A loop methionine, flanked by an asparagine and a serine, lay within the site that a nanobody addressed on the LytR/AlgR family response regulator transcription factor of Streptococcus equi. All complexes described here were modelled, and the binding outcomes were predicted from them rather than measured.

Target sequence: MALCDDNKAFATAVEDLLYQYNQLVPVELDIYEDPCQLIQSLSNDYHIFLLDIEMDNMSGIALAEHIRKDNLSAIIIFLTSHKEYMENIFHVQTFDYLIKPLNEPYFFECLNRALRVLELDKNFLPFHLATPTIA

Starting nanobody: QVQLVETGGGLVQPGGSLKLSCAASGSTSGVFEYGWYRQAPGKQRELVATMGKKGGTFSEDSVKGRFTISRDNAKNTVYLQMNSLKPEDTAVYYCNALSSEGGLHGYWGQGTQVTVSS

Predicted starting complex, target first:
Amino acid sequence: MALCDDNKAFATAVEDLLYQYNQLVPVELDIYEDPCQLIQSLSNDYHIFLLDIEMDNMSGIALAEHIRKDNLSAIIIFLTSHKEYMENIFHVQTFDYLIKPLNEPYFFECLNRALRVLELDKNFLPFHLATPTIA
Amino acid sequence: QVQLVETGGGLVQPGGSLKLSCAASGSTSGVFEYGWYRQAPGKQRELVATMGKKGGTFSEDSVKGRFTISRDNAKNTVYLQMNSLKPEDTAVYYCNALSSEGGLHGYWGQGTQVTVSS
């Protein structure tokens, strides 16, 4: 999992939530303050991207479009403090859209859904987690 | 609402230069990113370069060192300086703006044709 966000306090909060989340399968987090640094590290083959939208150099939207050039299967989740963006989140192929500060139960539910999608993609071993029933 | 008008496209020889302009009008104070995109015949639209609100920039590897995005705040205009042009740069070039007051689809210009041919 890669987080791209230039807010260090928020990045620490995400690390703390993932430490609490890590129940069945550890989720490793790499943090990038600069979208250009994440681009240089895409060879790490991340399955989940957590992207802030408003960043300098390039937006999380432009970053997601760059990622989608060569990776159509990765899960992209946008993070923002701007509730108004939720009305138009489908312009990039995106999995979810989360409002800052993160709501812990909603963030964990989002991660559960993301990991379930990755398990169904057959790139994960079925052993990784207990899967809730899809409605 | 943000309106974008691209100009400066045309026919140029390989190795030549062009400067594209994107004149922005309307509610531009909420714009946090300007971008240049291009679409070649039979290809998907691709990102070329971006500029953030603080002036930070990104350029795709295929154009890095040859293309430079810049802005004139007084004219509310974004530029793409294209140097050392190659036939593979032939495309319709689009300006895009993302605004905190608009949707994440952003605002798009009509495009300007750039053709690199001998």

Numbering ran sequentially along each chain, not by an antibody scheme. At the start, binder residues Glu33, Thr50 and Phe58 surrounded that methionine, target Met58, while the nanobody's framework met the target helix bearing Ala62, Glu65, His66 and Lys69.

## Mutant 1: position 104

With p.Leu104Phe in CDR3, predicted binding improved, and the mutant became the incumbent. Leucine had rested against target Ile53, Ile61 and Tyr85. The ring kept Ile53 and exchanged the others for Glu54, Thr80, His82 and Met86, suggesting that its broad face covered more surface. Binder Ser100 also gained a hydrogen bond to target Glu54.

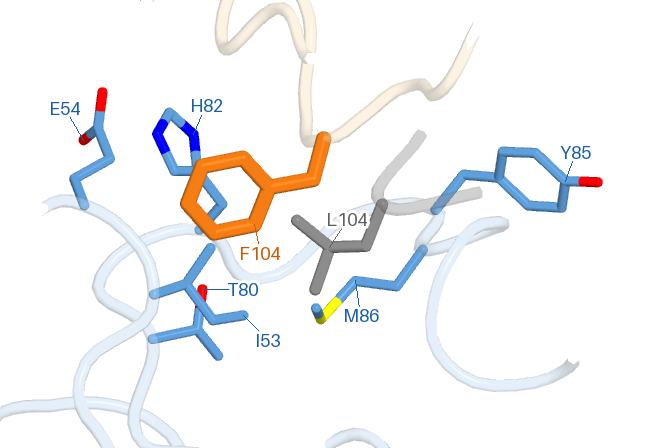
The p.Leu104Phe replacement, with the old binder laid onto the new pose, shows the old side chain in gray, the new in orange and target residues including Ile53, His82 and Met86 in blue. The close-ups each come from a single predicted structure, whose polar contacts are dashed; the description keeps to bonds found in a majority of the models.

## Mutant 2: position 52

The CDR2 replacement p.Gly52Pro ranked far worse. Glycine had only grazed target Asp56 and Asn57, and the mutant could not be placed reliably. Proline's constrained backbone may have distorted the loop.

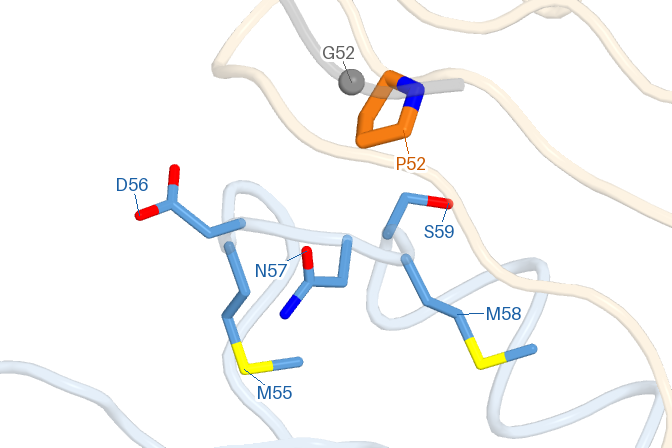
The p.Gly52Pro replacement beside target Asp56, Asn57 and Met58.

## Mutant 3: positions 32, 100 and 104

Combining p.Phe32Lys in CDR1 with p.Ser100His and p.Phe104Leu in CDR3 greatly reduced predicted binding. Both rings had lain against target Ile53 and Glu54, and the serine had bonded to Glu54. No dependable complex emerged, and the size of the loss could not be assigned to one replacement.

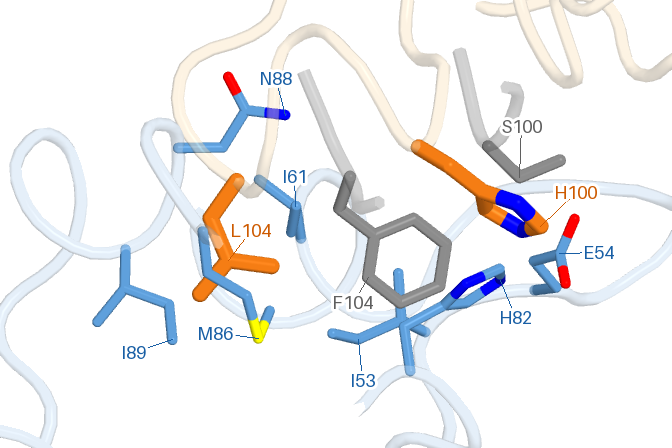
The p.Phe104Leu and p.Ser100His replacements, laid onto the earlier pose, near target Ile53, Glu54 and His82.

## Mutant 4: position 105

Predicted binding was essentially unchanged by p.His105Arg in CDR3, which was not kept. Histidine had skimmed target Glu87, whereas arginine lay against target Tyr85 and hydrogen-bonded to it. Loss of the salt bridge between binder Arg45 and target Glu65 may have offset that gain.

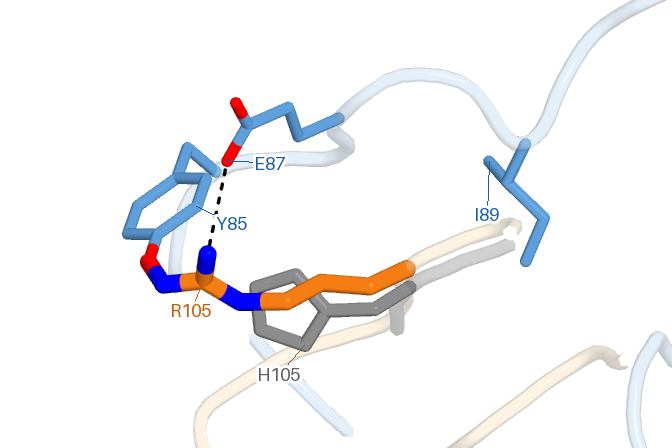
The p.His105Arg replacement with target Tyr85, Glu87 and Ile89.

## Mutant 5: position 33

In CDR1, p.Glu33Asp scored far below the incumbent. Glutamate had touched target Met58 and hydrogen-bonded to both the backbone and side chain of Ser59. Aspartate gave no credible pose; it retained the charge but, one methylene shorter, probably lacked the reach.

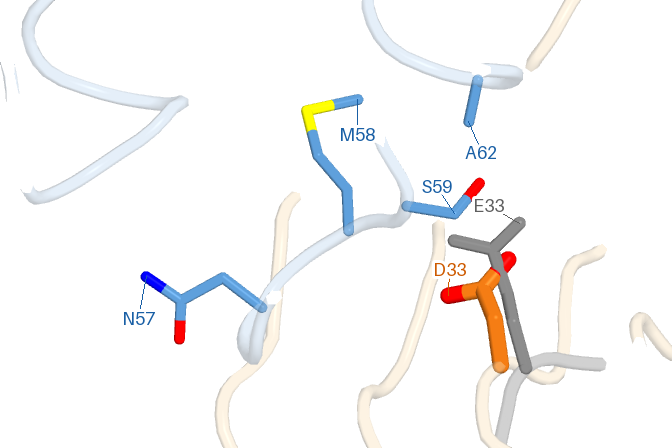
The p.Glu33Asp replacement beside target Met58 and Ser59.

## Mutant 6: positions 32, 54 and 106

A mutant spanning all three CDRs, with p.Phe32Tyr, p.Lys54Asn and p.Gly106Met, ranked far worse. On the target, the phenylalanine had met Ile53 and Glu54, the lysine Asp56, and the glycine, faintly, Glu87 and Asn88. Without a reliable structure, the cause remained unresolved.

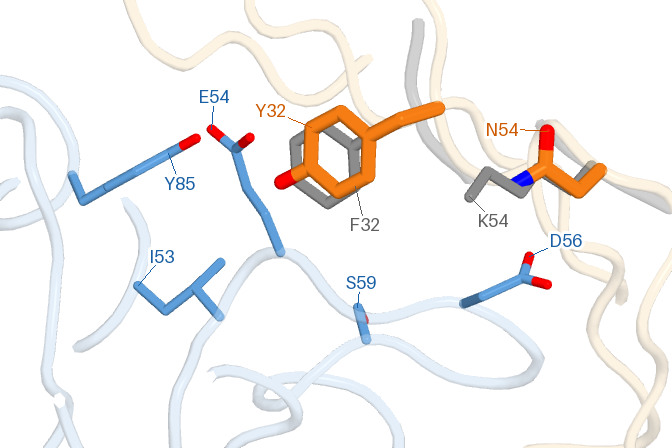
The p.Phe32Tyr and p.Lys54Asn replacements near target Ile53, Glu54 and Asp56.

## Mutant 7: position 52

The p.Gly52Ile mutant ranked about level with the incumbent and was set aside. Isoleucine settled against target Asp56, Asn57 and Met58, but other contacts disappeared, including the bond from binder Thr50 to the target Asn57 backbone. Since bulk was tolerated, proline's difficulty more likely arose from its backbone.

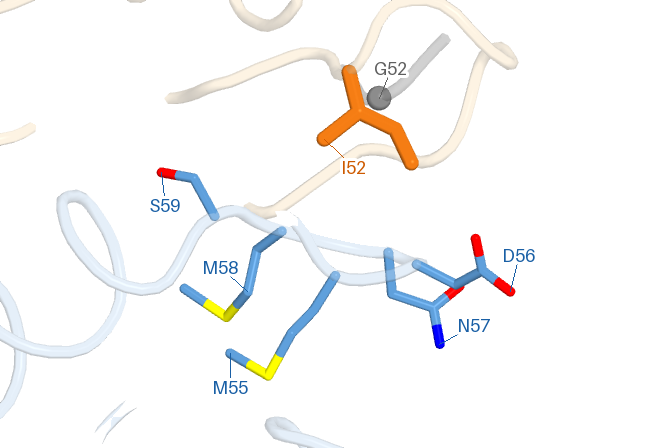
The p.Gly52Ile replacement along target residues Met55 to Ser59.

## Mutant 8: position 50

Predicted binding fell sharply with p.Thr50Asn in CDR2. Threonine had hydrogen-bonded to the backbone of target Asn57. Asparagine can also form such bonds, yet yielded no trustworthy pose, suggesting that threonine's compact, branched shape mattered more than its polarity.

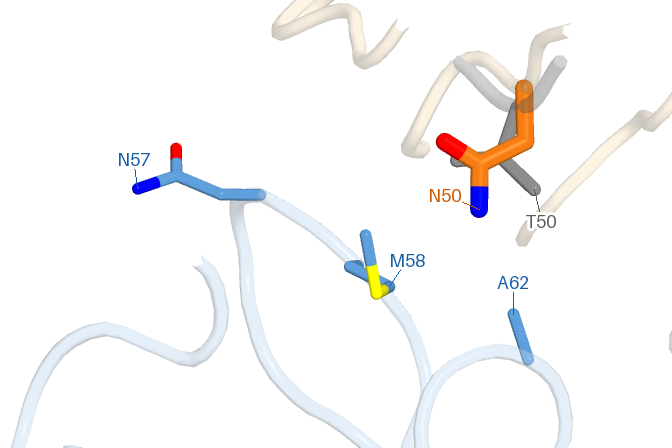
The p.Thr50Asn replacement with target Asn57, Met58 and Ala62.

## Mutant 9: position 54

Another CDR2 replacement, p.Lys54Arg, made little difference to the ranking, and lysine stayed. Arginine preserved the contact with target Asp56, added a backbone hydrogen bond to it and formed a salt bridge with target Asp6. Binder Arg45 meanwhile lost target Glu65 and His91, possibly cancelling the benefit.

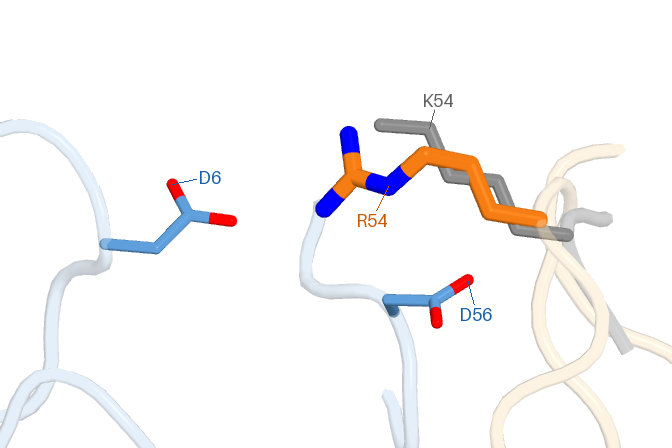
The p.Lys54Arg replacement with target Asp6 and Asp56.

## Mutant 10: positions 53, 57 and 104

Together, p.Lys53Tyr, p.Thr57Tyr and p.Phe104Val left predicted binding about the same, and none was retained. The two CDR2 tyrosines scarcely reached the target. Valine gave up most of the ring's contacts but touched target His82 and Ile89, and its backbone bonded to those of target Glu84 and Met86, perhaps in compensation.

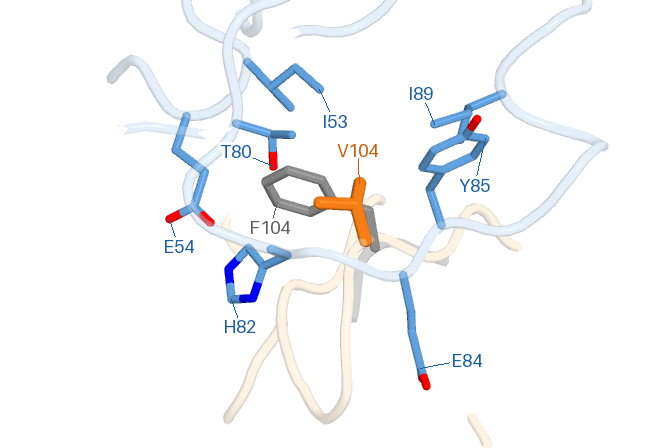
The p.Phe104Val replacement near target His82, Glu84 and Ile89.

## Mutant 11: positions 32, 102 and 106

The combination of p.Phe32Tyr, p.Gly102Ser and p.Gly106Asn scored far below the incumbent, with no convincing complex. The two CDR3 glycines had only brushed target Glu84, Glu87 and Asn88. As in mutant 6, a hydroxyl added to the ring facing target Ile53, or lost glycine flexibility, might have been responsible, but neither was tested alone.

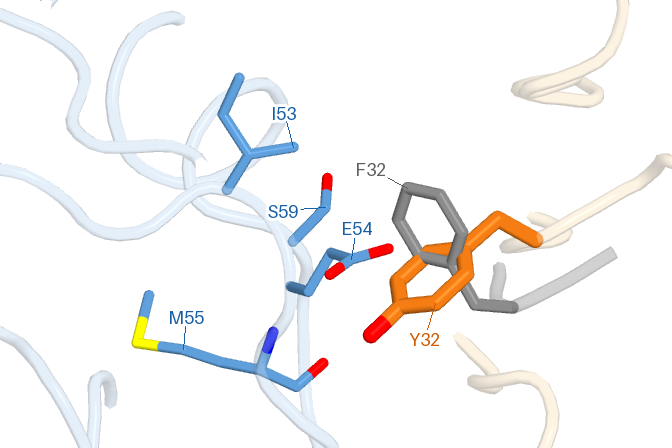
The p.Phe32Tyr replacement beside target Ile53, Glu54 and Ser59.

## Mutant 12: position 50

Carrying p.Thr50Val, this mutant ranked better and became the incumbent. Exchanging a hydroxyl for a methyl removed the hydrogen bond to target Asn57 and brought packing against target Met58 and Ala62. Unlike asparagine, valine preserved threonine's shape, and it apparently suited these nonpolar neighbours better than either.

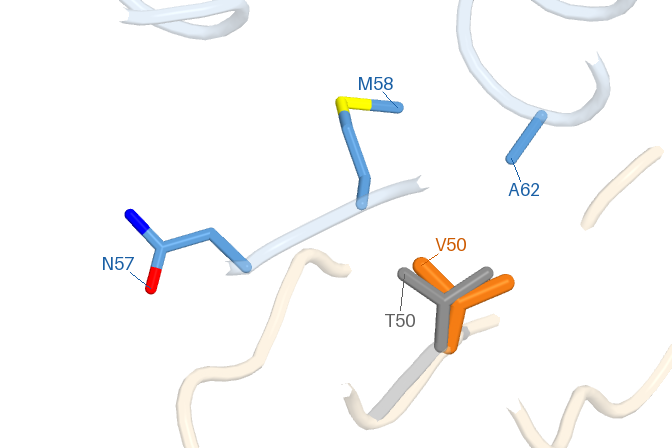
The p.Thr50Val replacement with target Asn57, Met58 and Ala62.

## Mutant 13: positions 58, 103 and 106

Joining p.Phe58Leu in CDR2 to p.Gly103Leu and p.Gly106Ala in CDR3 reduced predicted binding severely. The ring had covered target Ile39, Met58 and His66. Binder Gly103 had lightly touched target His82 and Glu84, and binder Gly106 had shared a backbone hydrogen bond with target Glu87. The mutant's placement was uncertain, leaving both lost aromatic packing and a stiffer loop plausible.

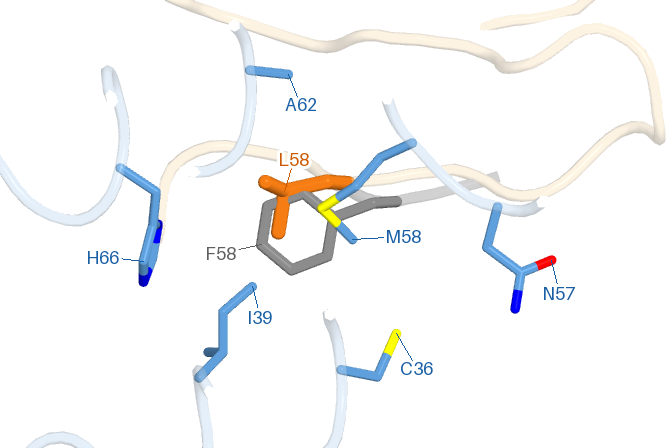
The p.Phe58Leu replacement near target Ile39, Met58 and His66.

## Mutant 14: position 104

The reversion p.Phe104Leu ranked worse. Leucine retained target Ile53 and Ile89 and reached Ile61, Tyr85 and Tyr97, but lost Glu54, Thr80, His82, Met86 and a backbone bond to Glu87. As in mutant 1, the ring seemed the better fit.

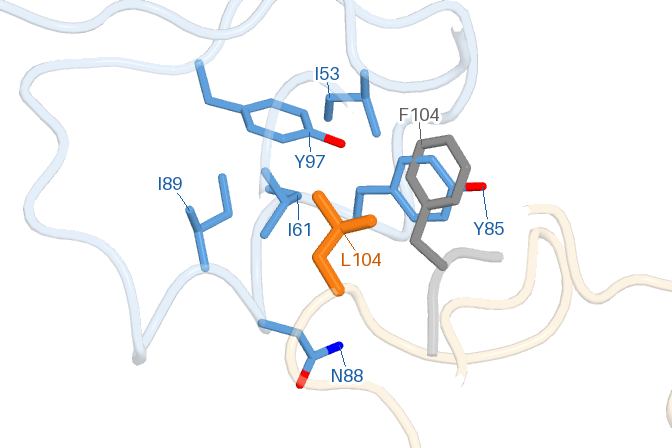
The p.Phe104Leu replacement, with the old binder laid onto the new pose, near target Ile53, Ile61 and Tyr85.

## Mutant 15: positions 98, 104 and 106

Three CDR3 replacements, p.Leu98Arg, p.Phe104Leu and p.Gly106Glu, together scored above the incumbent, and all were carried forward. Arginine lost leucine's contact with target Ile89 but kept Ile61 and added a salt bridge to Glu65, which also gained a hydrogen bond from binder Tyr37. Binder Leu104 met only target Ile53, and the new glutamate hardly touched target Ile89 and His91. This mutant alone could not apportion the credit.

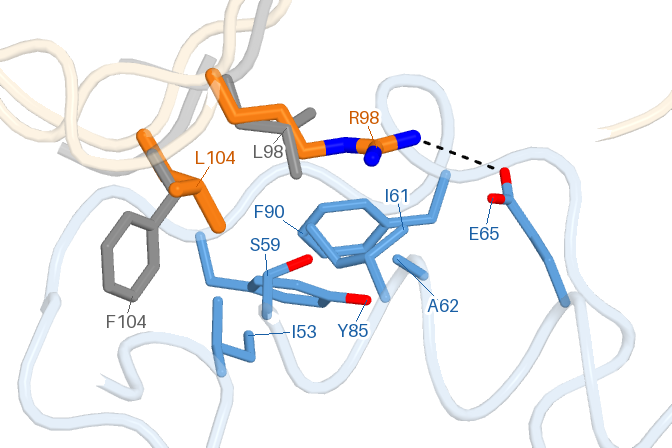
The p.Phe104Leu and p.Leu98Arg replacements near target Ile53, Ile61 and Glu65.

## Mutant 16: position 98

With p.Arg98Leu alone, predicted binding was reduced, so arginine stayed. Leucine still touched target Ile61, but target Glu65 lost both the salt bridge and the bond from binder Tyr37. This isolated a contribution from arginine, whose hydrocarbon stem and charged tip presumably served adjacent nonpolar and acidic residues at once.

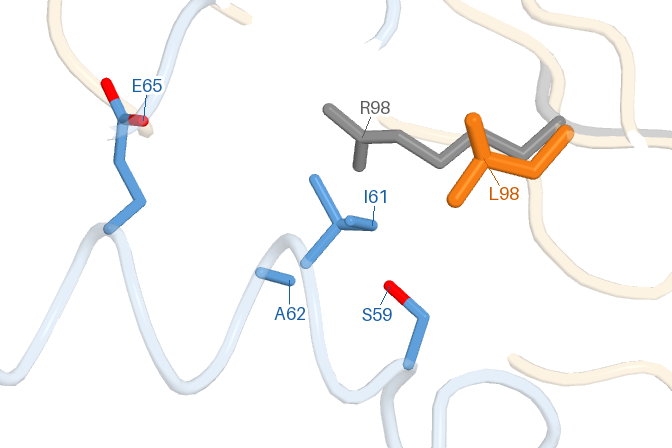
The p.Arg98Leu replacement beside target Ile61 and Glu65.

## The resulting design

Mutant 15 was the best overall. It differed from the start by p.Thr50Val, p.Leu98Arg and p.Gly106Glu and ranked far better, although its interface was modelled with only moderate confidence.

Final nanobody: QVQLVETGGGLVQPGGSLKLSCAASGSTSGVFEYGWYRQAPGKQRELVAVMGKKGGTFSEDSVKGRFTISRDNAKNTVYLQMNSLKPEDTAVYYCNARSSEGGLHEYWGQGTQVTVSS

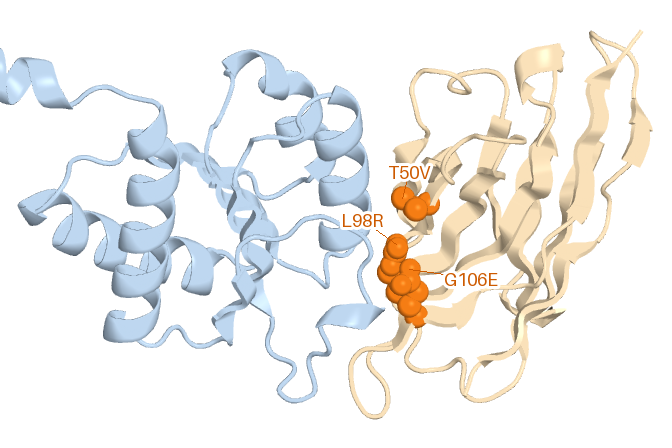
The whole final complex, with the target pale blue, the binder pale orange and side chains differing from the start as orange spheres.

The predictions favored a binder with a small, branched, nonpolar residue at position 50 against target Met58 and Ala62, glutamate at 33 reaching target Ser59, and arginine at 98 spanning target Ile61 and Glu65. Binder Phe32 and Phe58 supplied aromatic packing, though neither was varied alone, while binder Lys54 and Glu60 paired with target Asp56 and Lys69, respectively. At binder position 104, phenylalanine outranked leucine in both direct comparisons but was never tried with Arg98.

The predictions disfavored aspartate at binder position 33, asparagine at 50, proline at 52, and every combination that altered Phe32 or Phe58. Extra contacts from positions 52, 54 and 105 came with losses elsewhere and brought no predicted gain.